Reading the interface of a minibinder against a molybdopterin-dependent oxidoreductase

The starting design is a helical minibinder of 64 residues, sitting against the strands and loops of a molybdopterin-dependent oxidoreductase from Xanthomonadaceae, possibly one domain of that protein.

Target: MAPVDVALDADRLAALPRVTAVGSAHGKTLSCEGVSLAALLRASGAMPAEPLRGAQLARVVVISARDGYRAAYSLAELDASLGAREVVLTNRCNGAALDADDGPWRLIAPGESRPARWVRQVESIRVIDAP

Starting binder: SREEEVEELKRRLRQFQARVPSMSEENQEKAREFLEKLFGKVDDEDEDLDYLAARLEQKVRNLQ

The two are predicted to dock like this:
């Protein structure tokens, strides 16, 4: 299937509902808010609203930071009928806007014990076929 | 311990730094900028060492 680039412009993000994510790693807790990754993907045409079927089950979401660091989520792990993970693209944590080292946008994936996929300084999001 | 993890990460950063002179000029600039940022963060007690290590591993692969 063709790659889909997900726009991260301010107007697009401001139009989505705000949600909260709480991430805990190594005894430290981040209470953050932002937009659901799945909601952003659906609004961008990168994820169907219906339960994933067929070729969609083999697609991945590639999150890229400004310095080229990348992590991936499967599209299926975000689907409510499958993995149901609530990954949030956040711009505020613990009552404050993210600082320059983390922001303006950072992913939080609750339930993960290591924050290796909580990509900081998110620059791009792209949905592609698994290689 | 955290102290052991910091020292191991510093060792890996120094290893990567030693490769910089053998890179292209473009990659040397990218590597120096990256190394400056990570060396500045590794001693921060609030920083997540697992995240920094993952960033280093990818950078090493990308700038070979």
């Amino acid at each position: 299937m063709a790659p889909v680039d997900v726009a991260l412009d301010a107007d697009r993000l401001a139009a989505l509902p705000r949600v909260t994510a709480v991430g805990s790693a190594h005894g430290k807790t981040l209470s953050c808010e932002g937009v659901s990754l799945a909601a952003l993907l659906r609004a961008s045409g990168a994820m169907p609203a219906e339960p994933l079927r067929g070729a969609q089950l083999a697609r991945v979401v590639v999150i890229s930071a400004r310095d080229g660091y990348r992590a991936a989520y499967s599209l299926a792990e975000l689907d409510a009928s499958l993995g149901a993970r609530e990954v949030v693209l956040t711009n505020r944590c613990n009552g404050a806007a993210l600082d320059a080292d983390d922001g303006p946008w950072r992913l939080i994936a609750p339930g993960e014990s290591r924050p290796a996929r909580w990509v900081r300084q998110v620059e791009s999001i792209r949905v592609i076929d698994a290689p | 311990s955290r102290e052991e993890e910091v020292e191991e990460l510093k060792r890996r950063l120094r290893q990567f730094q030693a490769r910089v002179p053998s890179m292209s000029e473009e990659n040397q600039e990218k590597a120096r900028e990256f190394l400056e940022k990570l060396f500045g963060k590794v001693d921060d007690e609030d920083e997540d060492l697992d995240y920094l290590a993952a960033r280093l591993e990818q950078k090493v692969r990308n700038l070979q």

The binder's third helix lies across target residues D67 to R70, while the acidic loop before it faces the target's K28, P115 and R120. All structures and binding outcomes here come from a prediction model, with nothing measured. Each step mutates the working design, meaning the best so far. Mutated residues always belong to the binder, and their partners to the target.

The first step combines D46N and Y51H. D46 has a salt bridge and a backbone hydrogen bond with K28, while Y51 rests against Y69 and R120 and hydrogen-bonds to the R120 backbone. Carrying both, the binder is predicted to be far weaker than the working design. The model cannot place it reliably. Either the lost charge or the shorter aromatic side chain could be responsible.

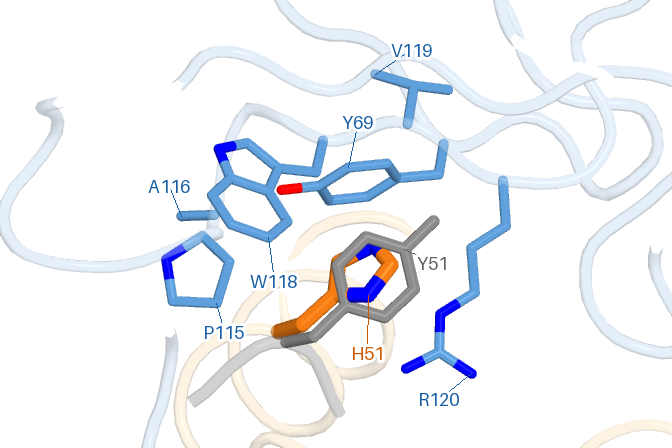
Y51H, with the old side chain gray, the new one orange and target residues, including Y69 and R120, blue. Here and below, any dashes link polar atoms that lie close in one sampled model; the text goes by what most predictions agree on, which may be fewer bonds.

E45T changes a loop residue that has a backbone hydrogen bond to K28. With threonine present, the binder's hold is expected to stay about the same. The bond survives, which suggests it needs little from the side chain. The working design keeps E45.

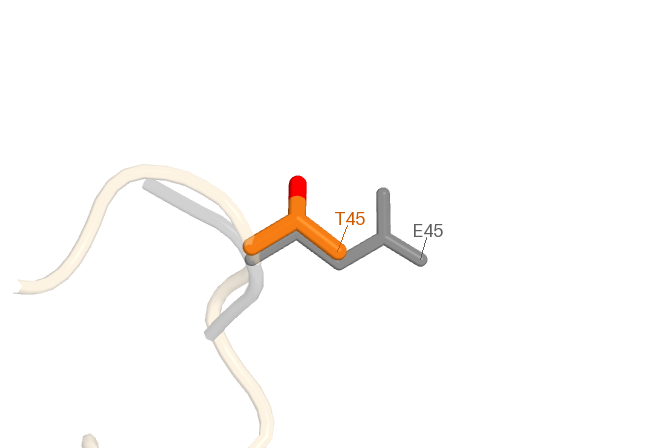
E45T, with no target residue near enough to be drawn.

N62R sits near the end of the third helix, where asparagine only grazes G68. The variant is predicted to bind better and becomes the working design. Arginine lies against G68 and hydrogen-bonds to its backbone. Glycine leaves its backbone accessible, and reaching it apparently outweighs the nearby positive charge of R70.

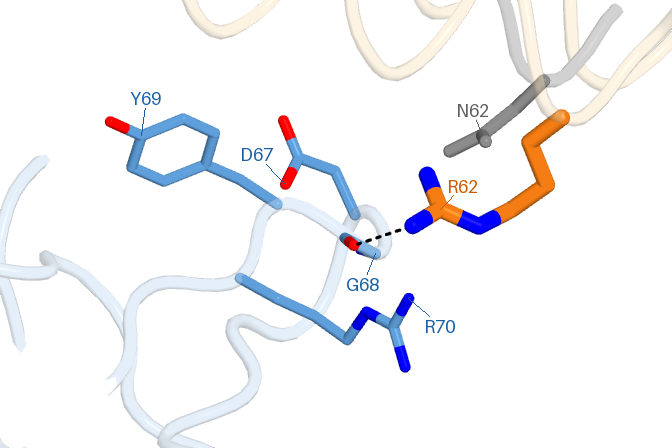
N62R beside target residues D67 to R70.

F34L comes together with R55Y. F34, in the second helix, just brushes D67, while R55 forms a salt bridge with D67 and leans on Y69. As a variant of the working design, this is a far weaker binder in the model, with no dependable placement. Losing the salt bridge, adding a ring or disturbing the binder's own packing could each contribute.

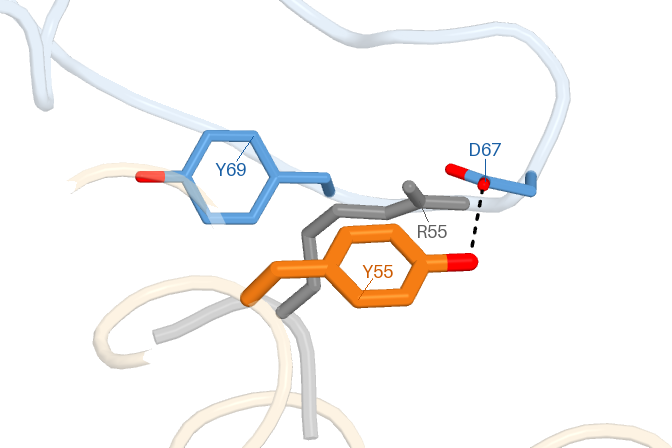
R55Y near the target's D67 and Y69.

D48H alters a loop aspartate that, in the working design, hydrogen-bonds to H26 and touches both H26 and P115. For this variant, predicted binding deteriorates. Histidine sits against P115 and W118 but leaves H26, and binder D50 settles against R114. The new packing seems a poor trade for a short acid bonded to H26.

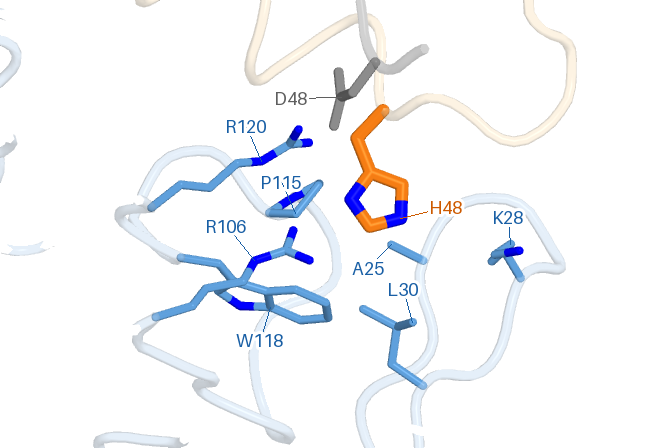
D48H among target residues including P115, W118 and R120.

Next come R55Q and K59A, replacing the arginine paired with D67 and a lysine that bonds to the D67 backbone. The binder bearing both outperforms the working design in the prediction, so both carry forward. Q55 hydrogen-bonds to D67 and stays against Y69, while A59 makes no lasting contact. Binder K37 now pairs with D67, and R62 adds a bond to its backbone and sits clear of R70, although D48 leaves P115. Thinning a crowd of positive side chains may let the others settle, but neither mutation can be credited alone.

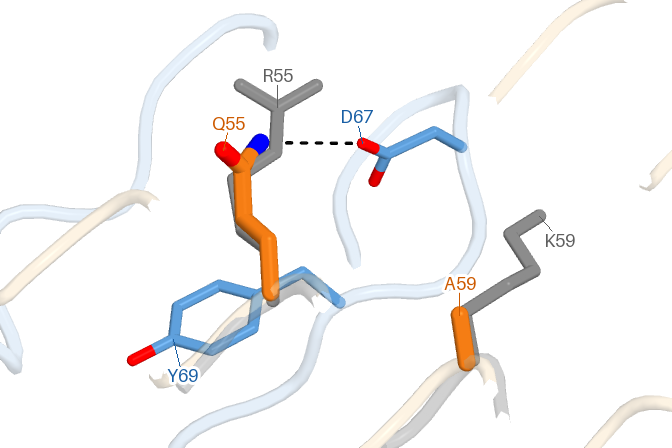
R55Q and K59A with the target's D67 and Y69.

Q58G removes a side chain that lies along Y69, at a position that hydrogen-bonds to the R70 backbone. Carrying it, the binder is probably far weaker, and the model finds no trustworthy arrangement. Glycine likely costs both the grip on this strand and some helix stability.

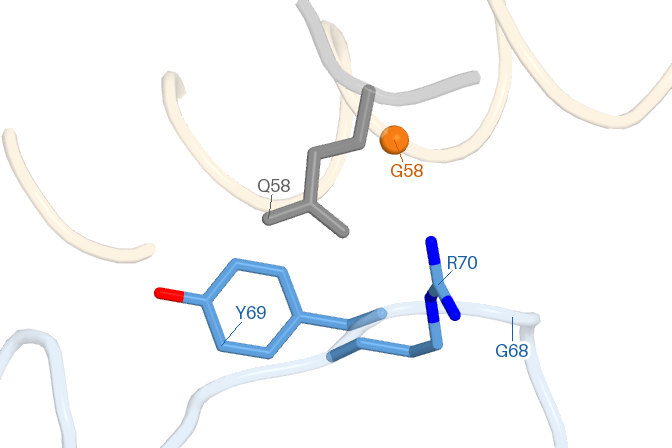
Q58G facing target residues G68, Y69 and R70.

R62N restores the original residue in place of an arginine that touches G68 and bonds to the D67 and G68 backbones. With asparagine back, the hold is expected to loosen. N62 hardly reaches G68, and a new bond from binder K37 to Q121 does not compensate. Asparagine appears too short for the job.

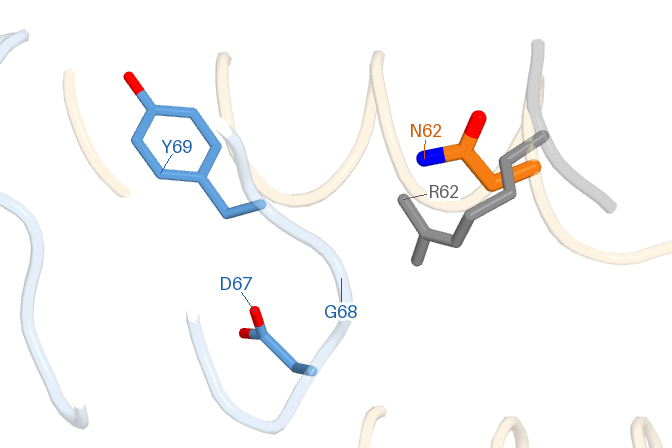
R62N alongside the target's D67, G68 and Y69.

E47N replaces the loop glutamate that forms a salt bridge with R120. The variant binds far worse in the model. Asparagine has no persistent target contact, plausibly because it is both shorter and uncharged.

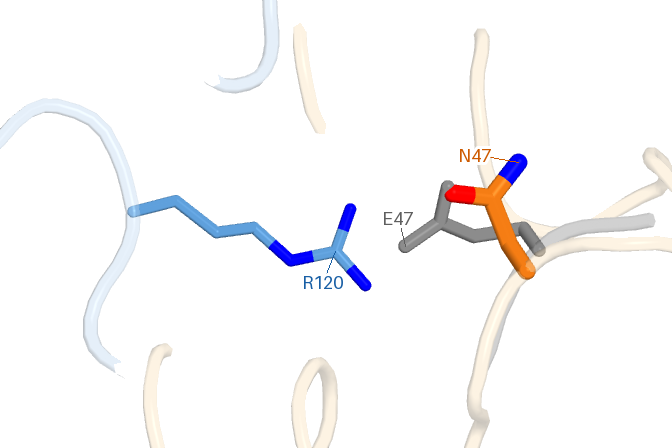
E47N and the target's R120.

K41R is paired with D50V. K41 touches D101 and sits near the similarly charged R120, while D50 has a salt bridge with R114. This variant is predicted to be a far weaker binder. R41 gains a salt bridge and a hydrogen bond to the backbone of D101 but remains near R120, and V50 merely rests against R114. Leaving R114 without an acid is one possible cost, though the mutations are not separated.

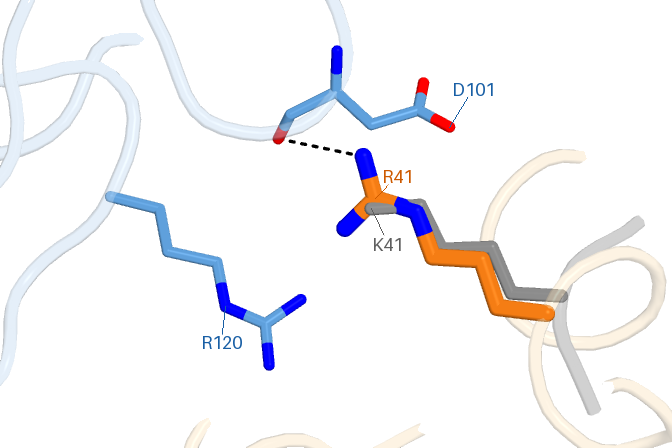
K41R with target residues D101 and R120.

D48E lengthens the acid that hydrogen-bonds to H26. For this variant, computed binding declines. Glutamate touches H26 and P115 and forms salt bridges with R106 and R120, yet loses the hydrogen bond. As with histidine, the new contacts seem not to replace aspartate's particular fit to H26.

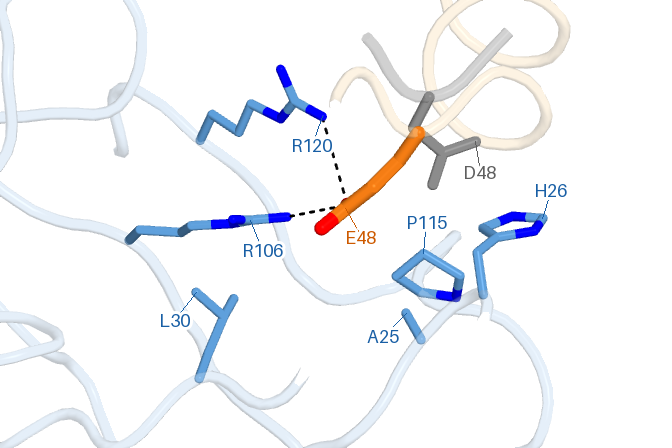
D48E among target residues including H26, R106, P115 and R120.

E47D shortens the acid paired with R120. The binder bearing it falls far below the working design in the prediction. The salt bridge remains, and binder K41 swaps its packing against D101 for a salt bridge. These contacts do not explain so large a drop, though a shorter acid might strain the loop to reach R120.

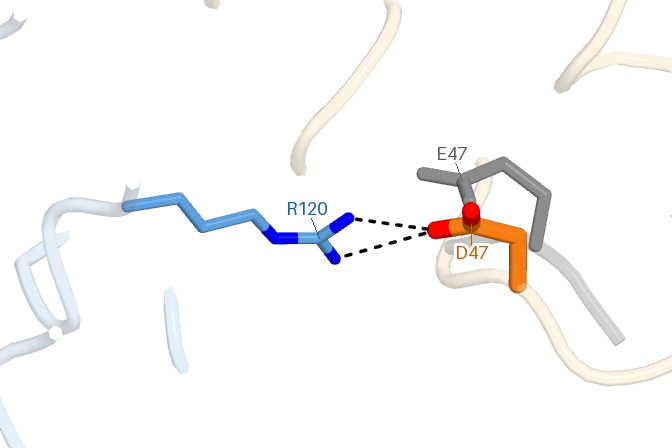
E47D and the target's R120.

R62K exchanges the arginine bonded to the D67 and G68 backbones for another positive residue. Carrying lysine, the binder is probably far weaker. K62 keeps only the G68 bond and lies near the positive R70, while binder D46 gains packing against K28. Arginine's broad, flat tip can likely bridge neighboring backbone oxygens in a way that neither lysine nor asparagine manages here.

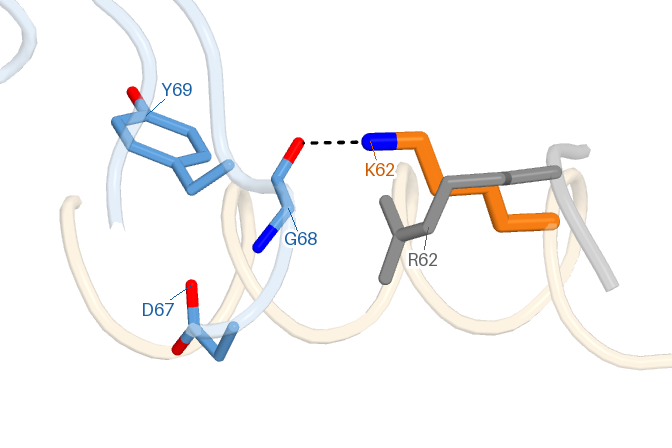
R62K beside target residues D67, G68 and Y69.

Q55Y replaces the glutamine that bonds to D67 and leans on Y69. With tyrosine present, the hold is predicted to loosen greatly. Y55 still bonds to D67 and touches both residues, while binder K41 gains a salt bridge with D101 and D48 regains P115. The contacts offer no clear explanation, although a rigid ring may fit less well than a flexible chain.

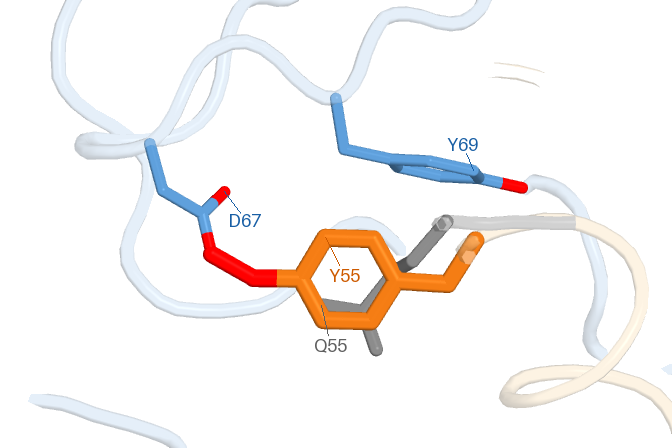
Q55Y against the target's D67 and Y69.

E47Q and Q55F together change the partner of R120 and the glutamine at D67 and Y69. The variant is expected to bind far worse. Q47 only skims R120, and F55 touches D67 and Y69 without a hydrogen bond. Binder K37 picks up Q121, and K41 loses its packing against D101. Both mutations remove a polar interaction, so either could account for the drop.

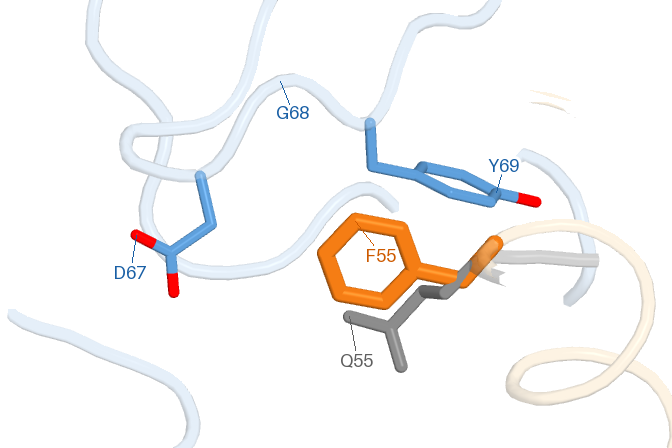
Q55F near target residues D67, G68 and Y69.

Y51W enlarges the ring that contacts Y69 and R120 and bonds to the R120 backbone. As a variant of the working design, it is a far weaker binder in the model, and its position becomes uncertain. Tryptophan is bulkier and lacks the hydroxyl, so the site probably depends on tyrosine's shape, its hydrogen bond or both.

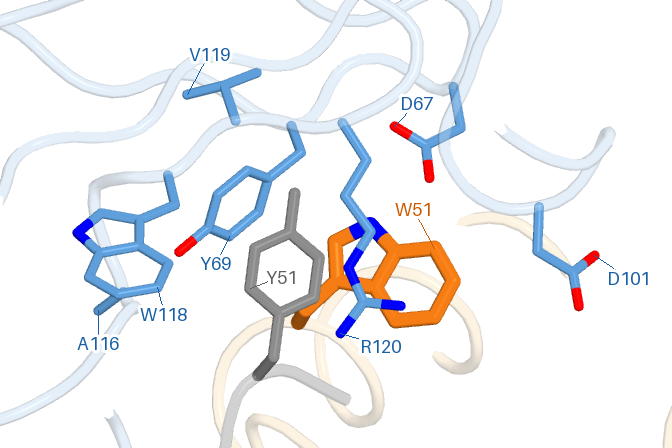
Y51W surrounded by target residues including Y69, A116, W118 and R120.

D48E returns with Y51I, altering both the H26 hydrogen bond and the tyrosine's contacts with Y69 and R120. Predicted binding deteriorates sharply, and no reliable complex emerges. D48E alone costs less, which suggests that isoleucine, with neither ring nor hydroxyl, adds to the damage.

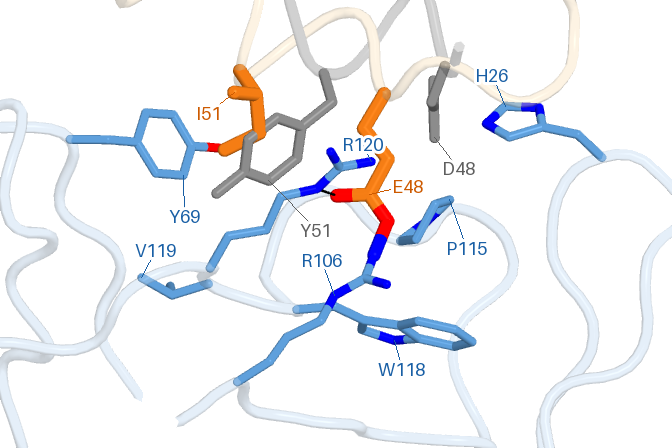
Y51I and D48E with target residues including H26, Y69 and R120.

D48Q accompanies A54F, changing the aspartate at H26 and a small helix residue that touches Y69. The binder bearing both greatly underperforms the working design in the prediction, with no settled placement. Phenylalanine may crowd Y69, but other replacements of D48 also fare worse, so the cause stays open.

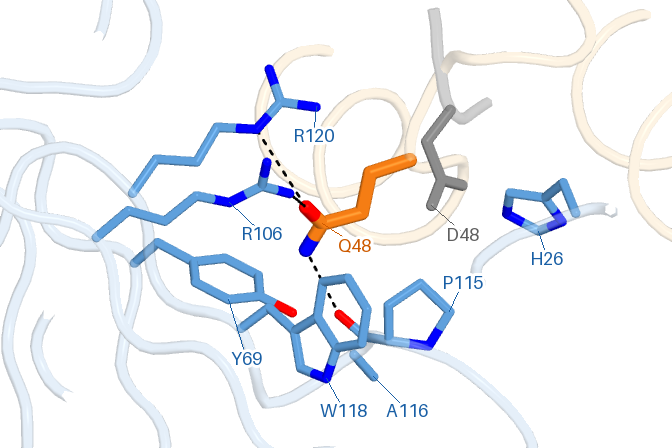
D48Q near target residues including H26, P115 and R120.

A54D puts an acid in place of that same alanine against Y69. Carrying it, the binder is probably stronger, and it becomes the working design. D54 keeps the Y69 contact and forms a salt bridge with R114, which binder D50 gives up. Position 54 seems the better place from which to meet that arginine.

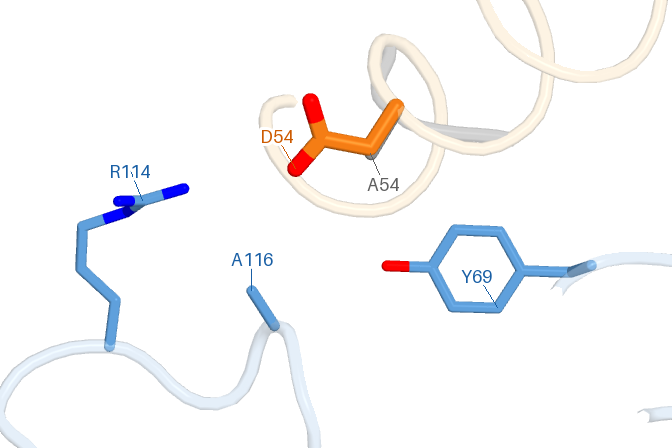
A54D with the target's Y69, R114 and A116.

The best design overall therefore carries A54D, R55Q, K59A and N62R. It is predicted to bind far better than the start, with a confidently modelled interface.

Final binder: SREEEVEELKRRLRQFQARVPSMSEENQEKAREFLEKLFGKVDDEDEDLDYLADQLEQAVRRLQ

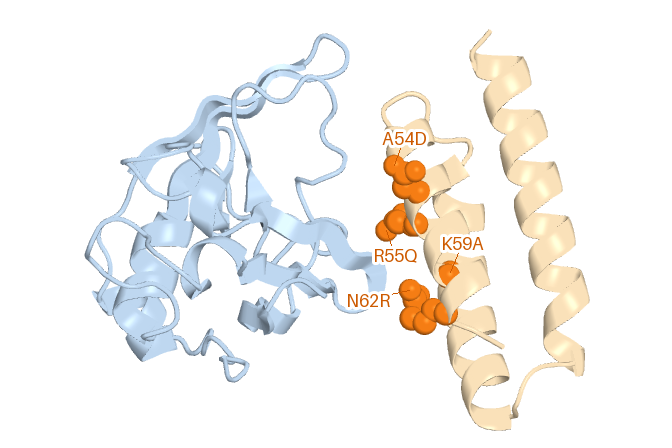
The final complex, with the target pale blue, the binder pale orange and side chains that differ from the start as orange spheres.

The predictions favor a binder whose third helix covers the target's Y69 and bonds to exposed backbone around it. That means tyrosine at binder position 51, reaching the R120 backbone, glutamine at 58 for the R70 backbone, and arginine at 62 for the D67 and G68 backbones. Glutamine at 55, tested together with alanine at 59, suits D67.

Around that center, the predictions favor acids of particular lengths: glutamate at 47 for the target's R120, and aspartate at 48 for H26 and at 54 for R114. Binder D46, E33 and K37 also pair with the target's K28, R66 and D67, respectively, though none is tested alone. Position 45 tolerates threonine.

The changes to avoid, on these predictions, are rings at 55, glycine at 58, replacing Y51 and neutralizing E47. Even swaps that preserve charge, such as E47D, D48E and R62K, weaken modelled binding, so this target appears to want the reach and shape of a side chain to match as well as its charge.